# Fitting an antibody to a charged loop surface

The site on this target, a condensation domain-containing protein from Actinomycetes, poses a mixed chemical problem. It is mostly loop, with carboxylates, arginines and exposed backbone lying among prolines and tyrosines. A binder has to cover the nonpolar patches while compensating the polar groups for the water they lose. All structures and outcomes here are computed, and none has been checked by experiment.

Target sequence: MRVWSIDQAPRSTLYGAPVEATILLEDTDDLDRADLPLVAEVLGRIDHYLETALHFVREAVAADPALFGLTEAKSQPYLRLPAADFPLDSPQLNFYLDEWHLHFAEGRLPICDPYGLAVVFDGQQPLRVEDLSDATPIDPDTTEIPGRQNS

Starting antibody Fv: VH: QVQLQQSGPRLVRPSQTLSLTCAISGDSIGKRRDALSWIRQSPSRGLEWLGRTYYFPGWEDDYAVSVKSRITVNPDTSRNQFTLQLNSVTPEDTALYYCARADRSSPGSPYVLDYWGQGTLVTVSS VL: QSALTQPASVSGSPGQSITISCTGTSSDVTYMNFVSWYQQHPDKAPKVLLYEVSKRPSGVSSRFSGSKSGNTASLTISGLQAEDQADYHCSSKASNFTLVFGGGTKLTVL

Backbone model:
């Protein structure tokens, strides 16, 4: 696994904070294999993708509250929340060869304990919510992207 | 330069409520990702995280199982402070009490206690 | 009983490196990605040294480093100095959005 950190984390107006981004490539160290135009698109429109992800989770809660650890009754307050009030926080971006993840490392939905949850995207489209309860993180080498600072 | 200043009584009788206040200067509370915590320390138990209140546009509380039935953490945004209330205290609640705050300006975790108050030694005794 | 186990004490001589371990002992801390380390001098509040295993806040010396293997996180202090004599605490995110501390380790600089 090779890991490249994006030096200039885009600032989210929605969260009032920078959003870290990472490119993770399995079995290759060739950054040209990454979809860098997609990375630039997402970083340039960070609040759009955050709102898209938050809306997607809210609809997923409506469709299957039990997946999120909620009864139908306990799900109702979440279904009326706008993106700005939805209880997912600490967003970060992980870009892979075939998909990218918007990981909310903190949230008050039961599924978020302990690692948060991720929304998996293919290009500009959200596909699914990922349960991270059994995730096994990797401690990869961090490499600067050519022509950028990684500080 | 965020600073946390604690106040409250140093002696509490058994069965009474322990109440402590943590006043914050240098930044306002009640912003997204604000995590405001209470921790205590004793020779027998070391550091013990008691609980927090966490701002998810609205305050949510998380309490340690050992004190969950007796603890309340209350934010007061108008006074820029938060309080600990621990009901029905016993001598086992004797400890040095700290308030702490996560650094909300970092993309890091609300489980990191970046800013600490000076500590208040509270004795629970007849 | 703490869900995080630390040795009660460690010692070293100036200039040496020492390592302090922190091991998750329950199912709610079996995966140690959210470990922080705090230094506490006598009569002072703890000060964060490391978070998320190995990340160092601004102003913390690079002599402090962190790592993990399985359920054990480690704090390494290189180039040991007299002022490193202190108590060291690990903490971790735990189940139900809670936090736990280890029992603490007293470092003595000989």
């Amino acid at each position: 696994m090779r890991v490249w950190s994006i030096d200039q984390a885009p600032r989210s107006t929605l969260y009032g904070a920078p959003v870290e981004a990472t490119i993770l490539l399995e079995d290759t160290d060739d950054l040209d294999r990454a979809d860098l135009p997609l990375v630039a698109e997402v970083l340039g429109r960070i609040d759009h993708y955050l709102e898209t992800a938050l809306h997607f989770v809210r609809e997923a809660v409506a469709a299957d509250p039990a997946l999120f650890g909620l009864t139908e009754a306990k799900s109702q307050p979440y279904l009326r929340l706008p993106a700005a009030d939805f209880p997912l926080d600490s967003p970060q971006l992980n870009f892979y060869l075939d998909e990218w993840h918007l990981h909310f490392a903190e949230g008050r939905l039961p599924i978020c304990d302990p690692y948060g949850l991720a929304v998996v995207f293919d290009g500009q489209q959200p596909l699914r919510v990922e349960d991270l309860s059994d995730a096994t993180p990797i401690d990869p080498d961090t490499t600067e992207i050519p022509g950028r600072q990684n500080s | 330069q965020v600073q946390l200043q604690q106040s409250g009584p140093r002696l509490v009788r058994p069965s009474q409520t322990l109440s402590l206040t943590c006043a914050i200067s240098g930044d306002s509370i009640g912003k997204r990702r604000d995590a405001l915590s209470w921790i205590r320390q004793s020779p027998s138990r070391g550091l013990e995280w008691l609980g927090r209140t966490y701002y998810f546009p609205g305050w949510e509380d998380d309490y340690a199982v050992s004190v969950k039935s007796r603890i309340t953490v209350n934010p007061d945004t108008s006074r820029n402070q938060f309080t600990l209330q621990l009901n029905s205290v016993t001598p086992e609640d004797t400890a040095l009490y700290y308030c702490a705050r996560a650094d909300r300006s970092s993309p890091g975790s609300p489980y990191v206690l970046d800013y600490w108050g000076q500590g208040t030694l509270v004795t629970v005794s007849s | 009983q703490s869900a995080l186990t630390q040795p009660a004490s460690v010692s070293g001589s100036p200039g040496q490196s020492i390592t302090i371990s922190c091991t998750g002992t329950s199912s709610d801390v079996t995966y140690m990605n959210f470990v922080s380390w705090y230094q506490q001098h006598p009569d002072k509040a703890p000060k964060v040294l490391l978070y998320e295993v190995s990340k160092r806040p601004s102003g913390v010396s690079s002599r402090f480093s962190g790592s993990k293997s399985g359920n054990t996180a480690s704090l390494t202090i290189s180039g040991l100095q007299a002022e490193d004599q202190a108590d060291y605490h690990c903490s971790s995110k735990a189940s139900n959005f809670t936090l736990v501390f280890g029992g603490g380790t007293k470092l003595t600089v000989l």

Binder residues are marked HC or LC for the heavy or light chain, and unmarked residues belong to the target. Numbering is sequential along each chain. Each round is compared with the reference, the best design so far.

## The first and second heavy-chain loops

If R to G at HC position 33 is applied in round 1, predicted binding stays about flat. The arginine lies against D89, which glycine scarcely reaches. Neighbouring HC R32 gains a hydrogen bond to Y15, perhaps offsetting that loss and some lost light-chain contacts. The starting design remains the reference.

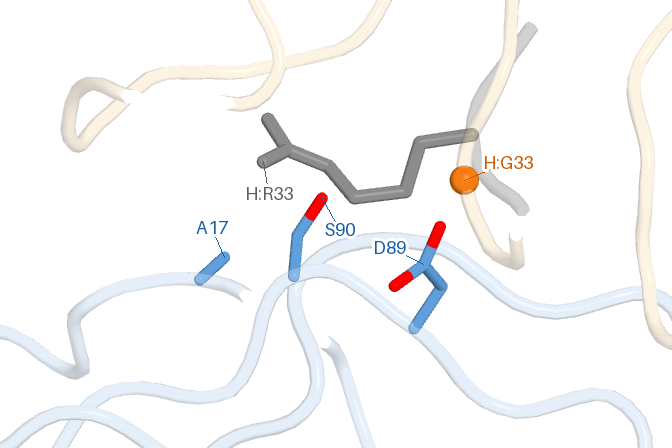
R to G at HC position 33 near A17, D89 and S90, with the old side chain gray, the new one orange and target residues blue. Throughout, dashed lines are the polar contacts of just the one model drawn; the text goes by what most predictions agree on, which may be fewer bonds.

Round 2 pairs F to W at HC position 56 with K to Y at LC position 55, and the prediction is that they weaken binding. HC F56 rests against P87, D89 and E106 through R108, whereas LC K55 only grazes E20. The variant cannot be placed reliably and is dropped. Crowding by tryptophan is plausible, but neither change is tested alone.

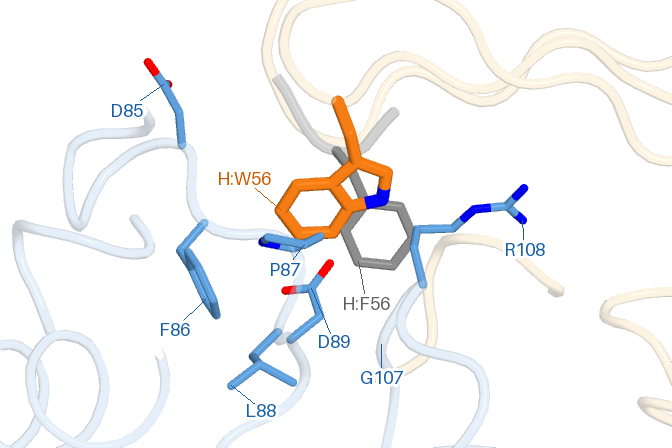
F to W at HC position 56, with P87, D89, G107 and R108.

For the binder carrying G to L at HC position 58, in round 3, modelled association is favored over the reference. Glycine has no consistent partner, while leucine meets helical P77 and Y78. The binder shifts, bringing HC P57 onto L81 and HC E60 into a hydrogen bond with Y78. Covering this nonpolar patch seems to outweigh losses that include the salt bridge from HC R52 to E106. The leucine is kept.

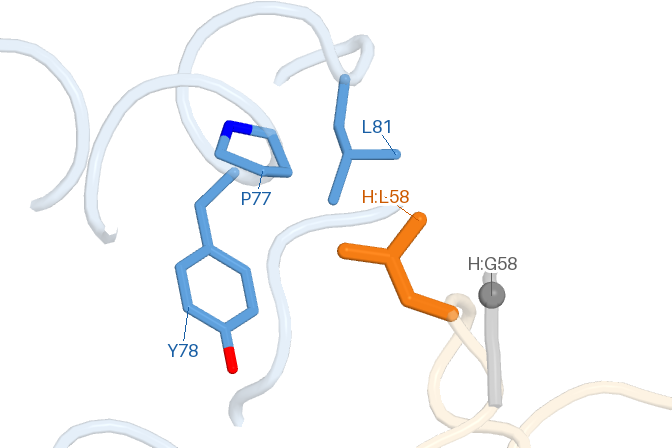
G to L at HC position 58 beside P77, Y78 and L81, with the old binder laid onto the new pose.

In round 4, F to E at HC position 56 makes the design bind far worse in the model. The ring covers P87, L88, D89 and R108. Glutamate still touches P87 but brings a negative charge close to D89, so repulsion probably compounds the lost packing. Phenylalanine stays.

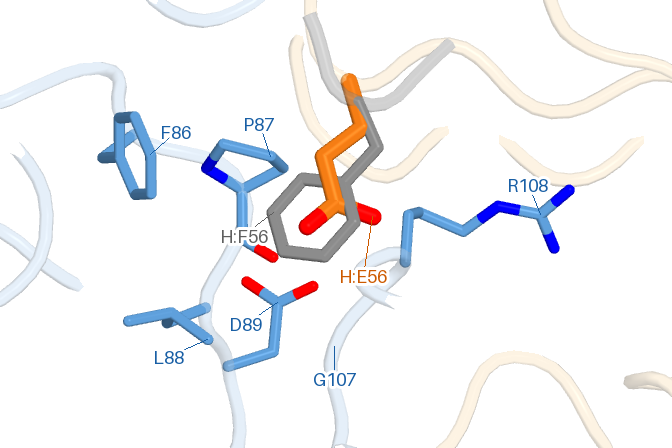
F to E at HC position 56, with P87, L88, D89 and R108.

## Around the edges of the central loops

If round 5 applies F to M at LC position 34 and N to I at LC position 96, predicted binding goes down. Methionine gives up the ring's glancing contacts with E106 and P114, and isoleucine packs against D113 where there was a backbone hydrogen bond. Heavy-chain contacts around R108 also rearrange. The cost cannot be assigned to either change, and both are dropped.

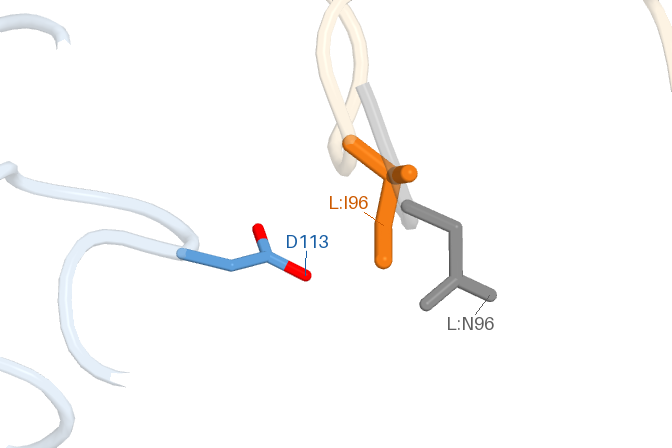
N to I at LC position 96, next to D113.

For round 6, the expectation is that P to L at HC position 57 greatly weakens binding. Proline nestles against L81, D85 and P87, while the leucine variant has no dependable placement. Proline restricts the backbone and may hold this loop in shape, so its removal could disturb its neighbours too. The reference stands.

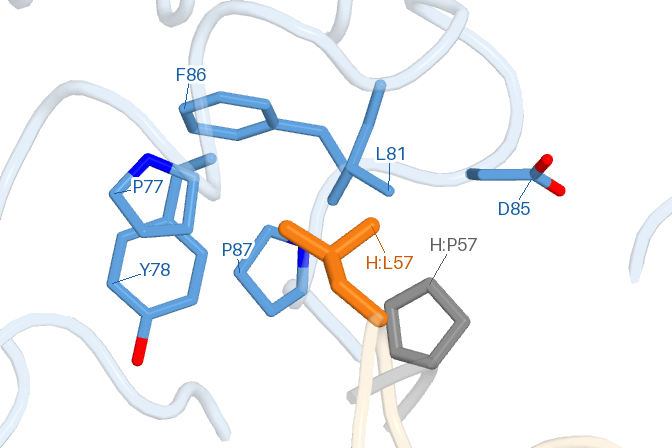
P to L at HC position 57 near L81, D85 and P87, with the variant laid onto the earlier pose.

With Y to I at HC position 111, in round 7, computed association is disfavored relative to the reference. Both side chains touch E106, so the local contact does not explain the result. The binder moves, however, changing the backbone partners of HC R32 and taking HC Y54 off R108. Isoleucine is not kept.

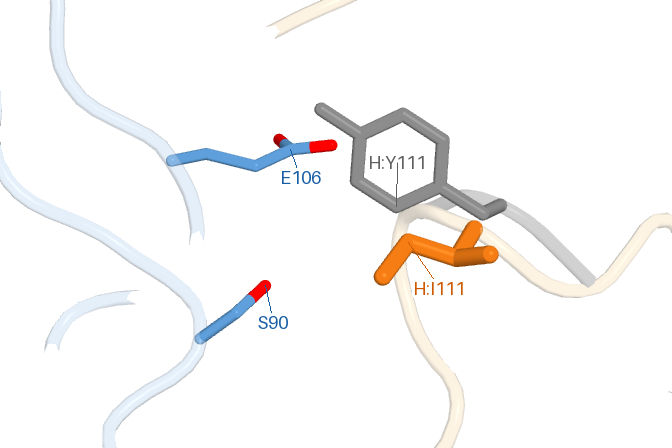
Y to I at HC position 111 near S90 and E106, with the old binder laid onto the new pose.

Round 8 makes the change F to N at HC position 56, giving a poorer predicted binder. Asparagine forms a hydrogen bond to D89 but surrenders the ring's packing, including that on P87. The polar contact apparently cannot repay the uncovered surface, and the reference is unchanged.

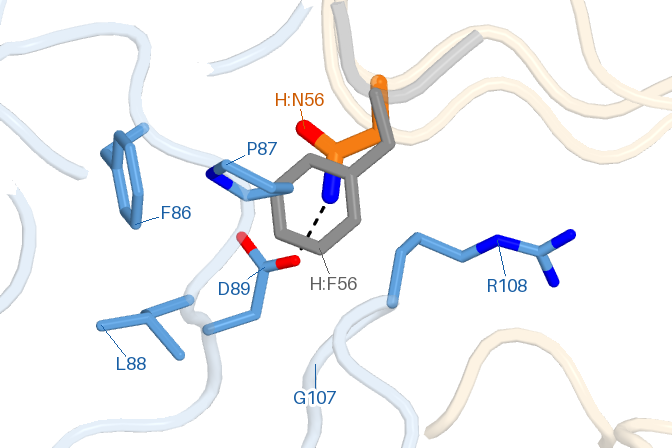
F to N at HC position 56, with P87, L88, D89 and R108.

## The first and third heavy-chain loops

If R to G at HC position 33 and Y to S at HC position 111 are applied together in round 9, predicted binding goes up. Glycine gives up a salt bridge to D89, and serine loses the tyrosine's contact with E106. Meanwhile HC R32 settles against Y15, hydrogen bonding to it and to the backbone of A84. Smaller side chains may allow that fit. The glycine was neutral on an earlier reference and the serine is never tried alone, so the two go forward with credit only as a pair.

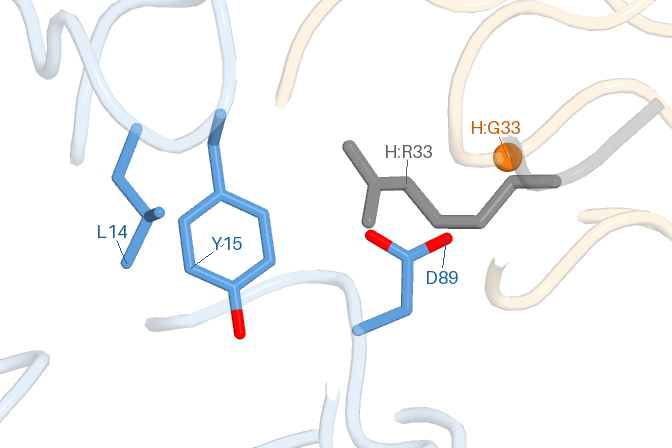
R to G at HC position 33, with L14, Y15 and D89.

The prediction in round 10 is that P to G at HC position 107 strengthens binding. Proline leans on E20, whereas glycine only brushes A17 and P18. Nearby, HC S105 gains a backbone hydrogen bond to R11 as HC S109 loses its bond to E106. I suspect that added flexibility lets the loop sit better. This becomes the reference.

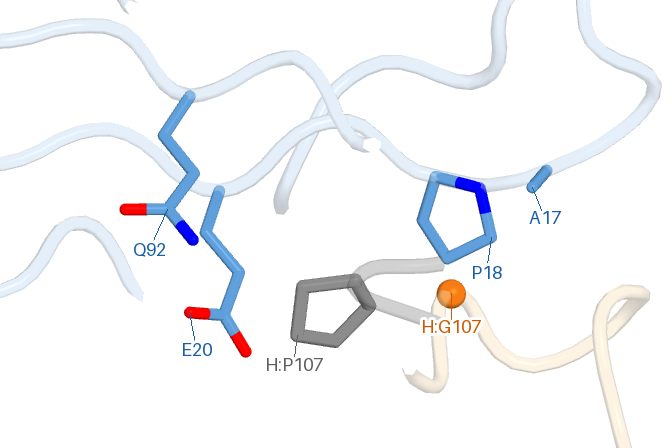
P to G at HC position 107, with A17, P18 and E20.

For the binder carrying R to K at HC position 104, in round 11, modelled association is less favorable. Both residues form a salt bridge with D89, but only arginine also hydrogen bonds to S90. Its broad guanidinium group seems to offer something that charge alone cannot, and it stays.

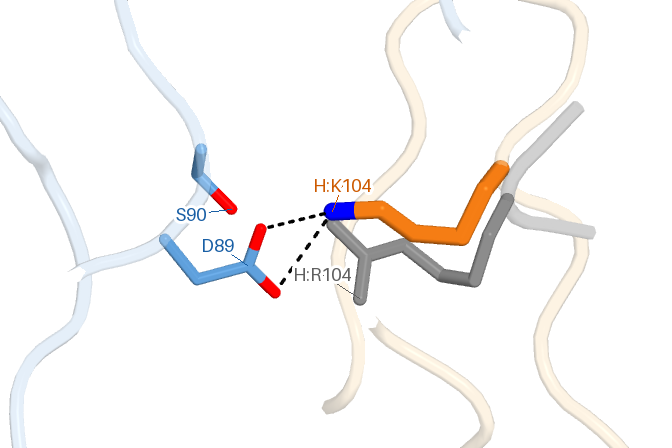
R to K at HC position 104, beside D89 and S90.

In round 12, R to V at HC position 32 leaves a far worse predicted binder. Arginine lies along Y15 and donates a hydrogen bond to the backbone of A84. Valine has neither the reach nor a side-chain donor, which is the likely cause, although its placement is too uncertain to inspect. The change is dropped.

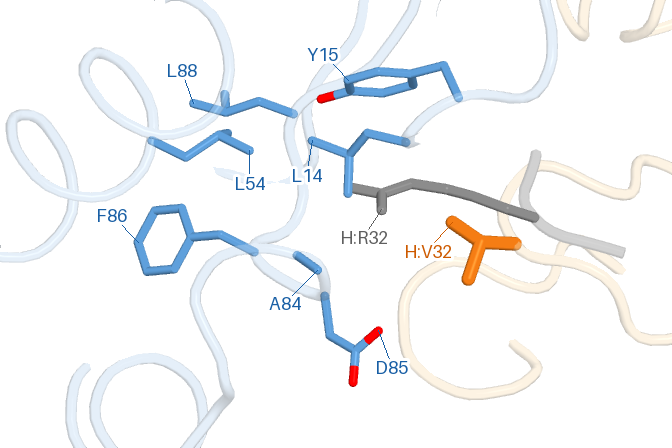
R to V at HC position 32, with Y15, A84, D85 and F86.

## The light-chain rim and the heavy-chain centre

If Y to W at LC position 31 is applied in round 13, computed binding holds roughly level. Tryptophan keeps the packing on P114 but loses the tyrosine's contacts with D113, including a hydrogen bond. New packing by LC T30 on P114 and LC N96 on D113 may compensate. The reference keeps tyrosine.

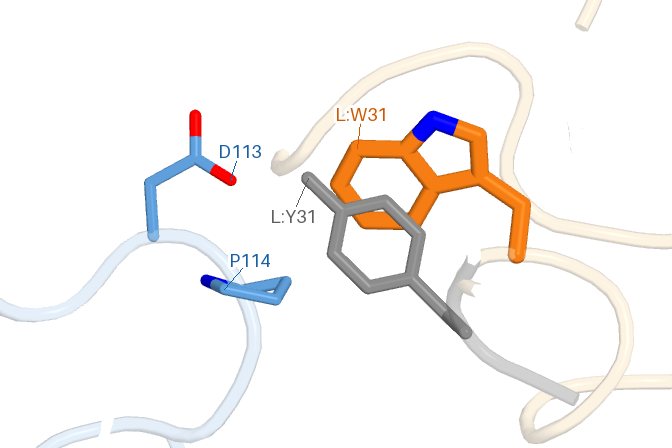
Y to W at LC position 31, beside D113 and P114.

In round 14, F to T at HC position 56 is expected to strengthen binding. The ring here touches P87, L88 and D89, while threonine holds P87 and picks up R108. HC Y54 also closes onto R108, and HC E60 onto Y78. A compact, branched side chain may preserve useful packing while letting its neighbours approach. Threonine is carried forward.

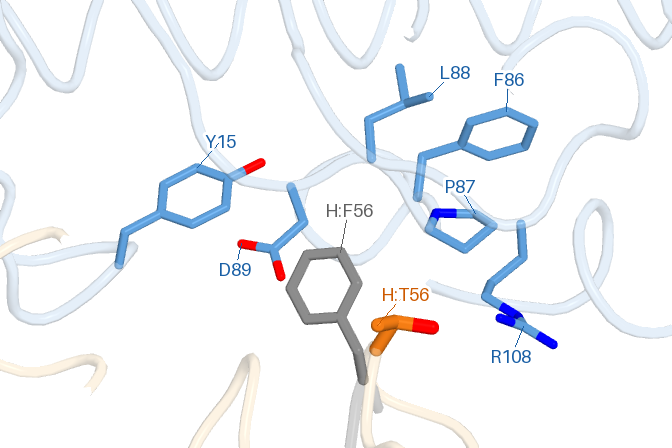
F to T at HC position 56, with P87, L88, D89 and R108.

With R to Y at HC position 104, in round 15, predicted association is strongly disfavored. Tyrosine packs against Y15 and S90 and bonds to the S90 backbone, but cannot form the salt bridge to D89. HC R32 takes up that pairing, and HC S105 loses R11. As with lysine, the site appears to prefer arginine's combination of charge and geometry. The reference stands.

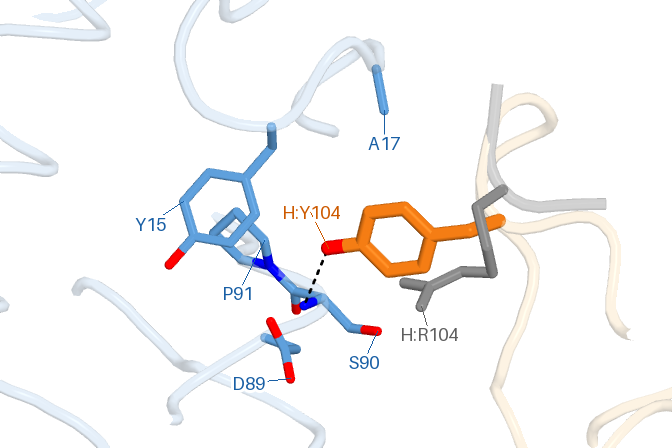
R to Y at HC position 104, with Y15, D89 and S90.

Round 16 combines P to L at HC position 57 with N to H at LC position 33, making the design bind far worse in the model. Leucine keeps D85 and adds L81, but HC L58 comes off Y78 and L81, and HC T56 off R108. Histidine trades a hydrogen bond to Y115 for contact with P137. Round 6 makes the leucine the likelier cause, though histidine may contribute. Neither is kept.

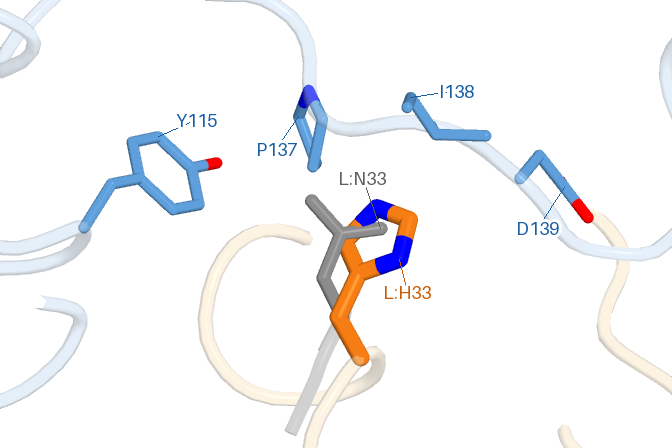
N to H at LC position 33, near Y115 and P137.

## The whole interface

The best design is the reference from round 14, predicted to bind far better than the start. Its changes are all in the HC: R to G at position 33, F to T at 56, G to L at 58, P to G at 107 and Y to S at 111.

Final design: VH: QVQLQQSGPRLVRPSQTLSLTCAISGDSIGKRGDALSWIRQSPSRGLEWLGRTYYTPLWEDDYAVSVKSRITVNPDTSRNQFTLQLNSVTPEDTALYYCARADRSSGGSPSVLDYWGQGTLVTVSS VL: QSALTQPASVSGSPGQSITISCTGTSSDVTYMNFVSWYQQHPDKAPKVLLYEVSKRPSGVSSRFSGSKSGNTASLTISGLQAEDQADYHCSSKASNFTLVFGGGTKLTVL

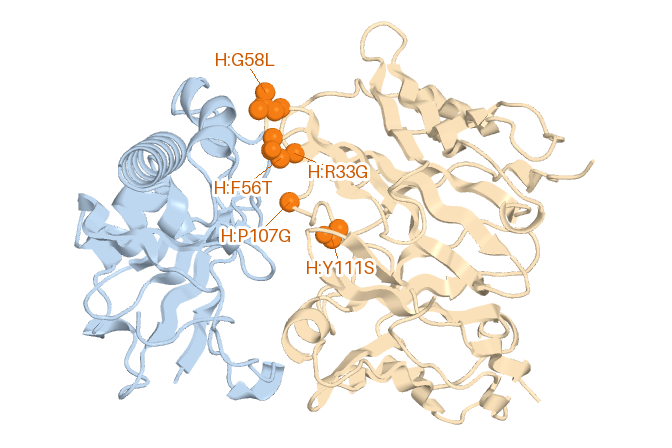
The final complex, with the target pale blue, the binder pale orange and side chains that differ from the start as orange spheres.

The predictions favor arginine at HC 32, to reach Y15 and the backbone of A84 and F86, and at HC 104, to engage both D89 and S90. In the second heavy-chain loop, they favor compact threonine at HC 56 against P87, proline at HC 57, and nonpolar leucine at HC 58 over P77, Y78 and L81. Glycine suits HC 107, and small residues suit HC 33 and 111 together.

Around these positions, the model pairs HC E60 and HC D62 with R108, and LC K93 with E106, though none of these is varied. LC Y31, LC N33, LC F34 and LC N96 line D113 through Y115, with tryptophan tolerated at LC 31. The predictions argue against placing an acid beside D89, trading the packing at HC 56 for a hydrogen bond, putting leucine at HC 57 or isoleucine at HC 111, and replacing either anchoring arginine.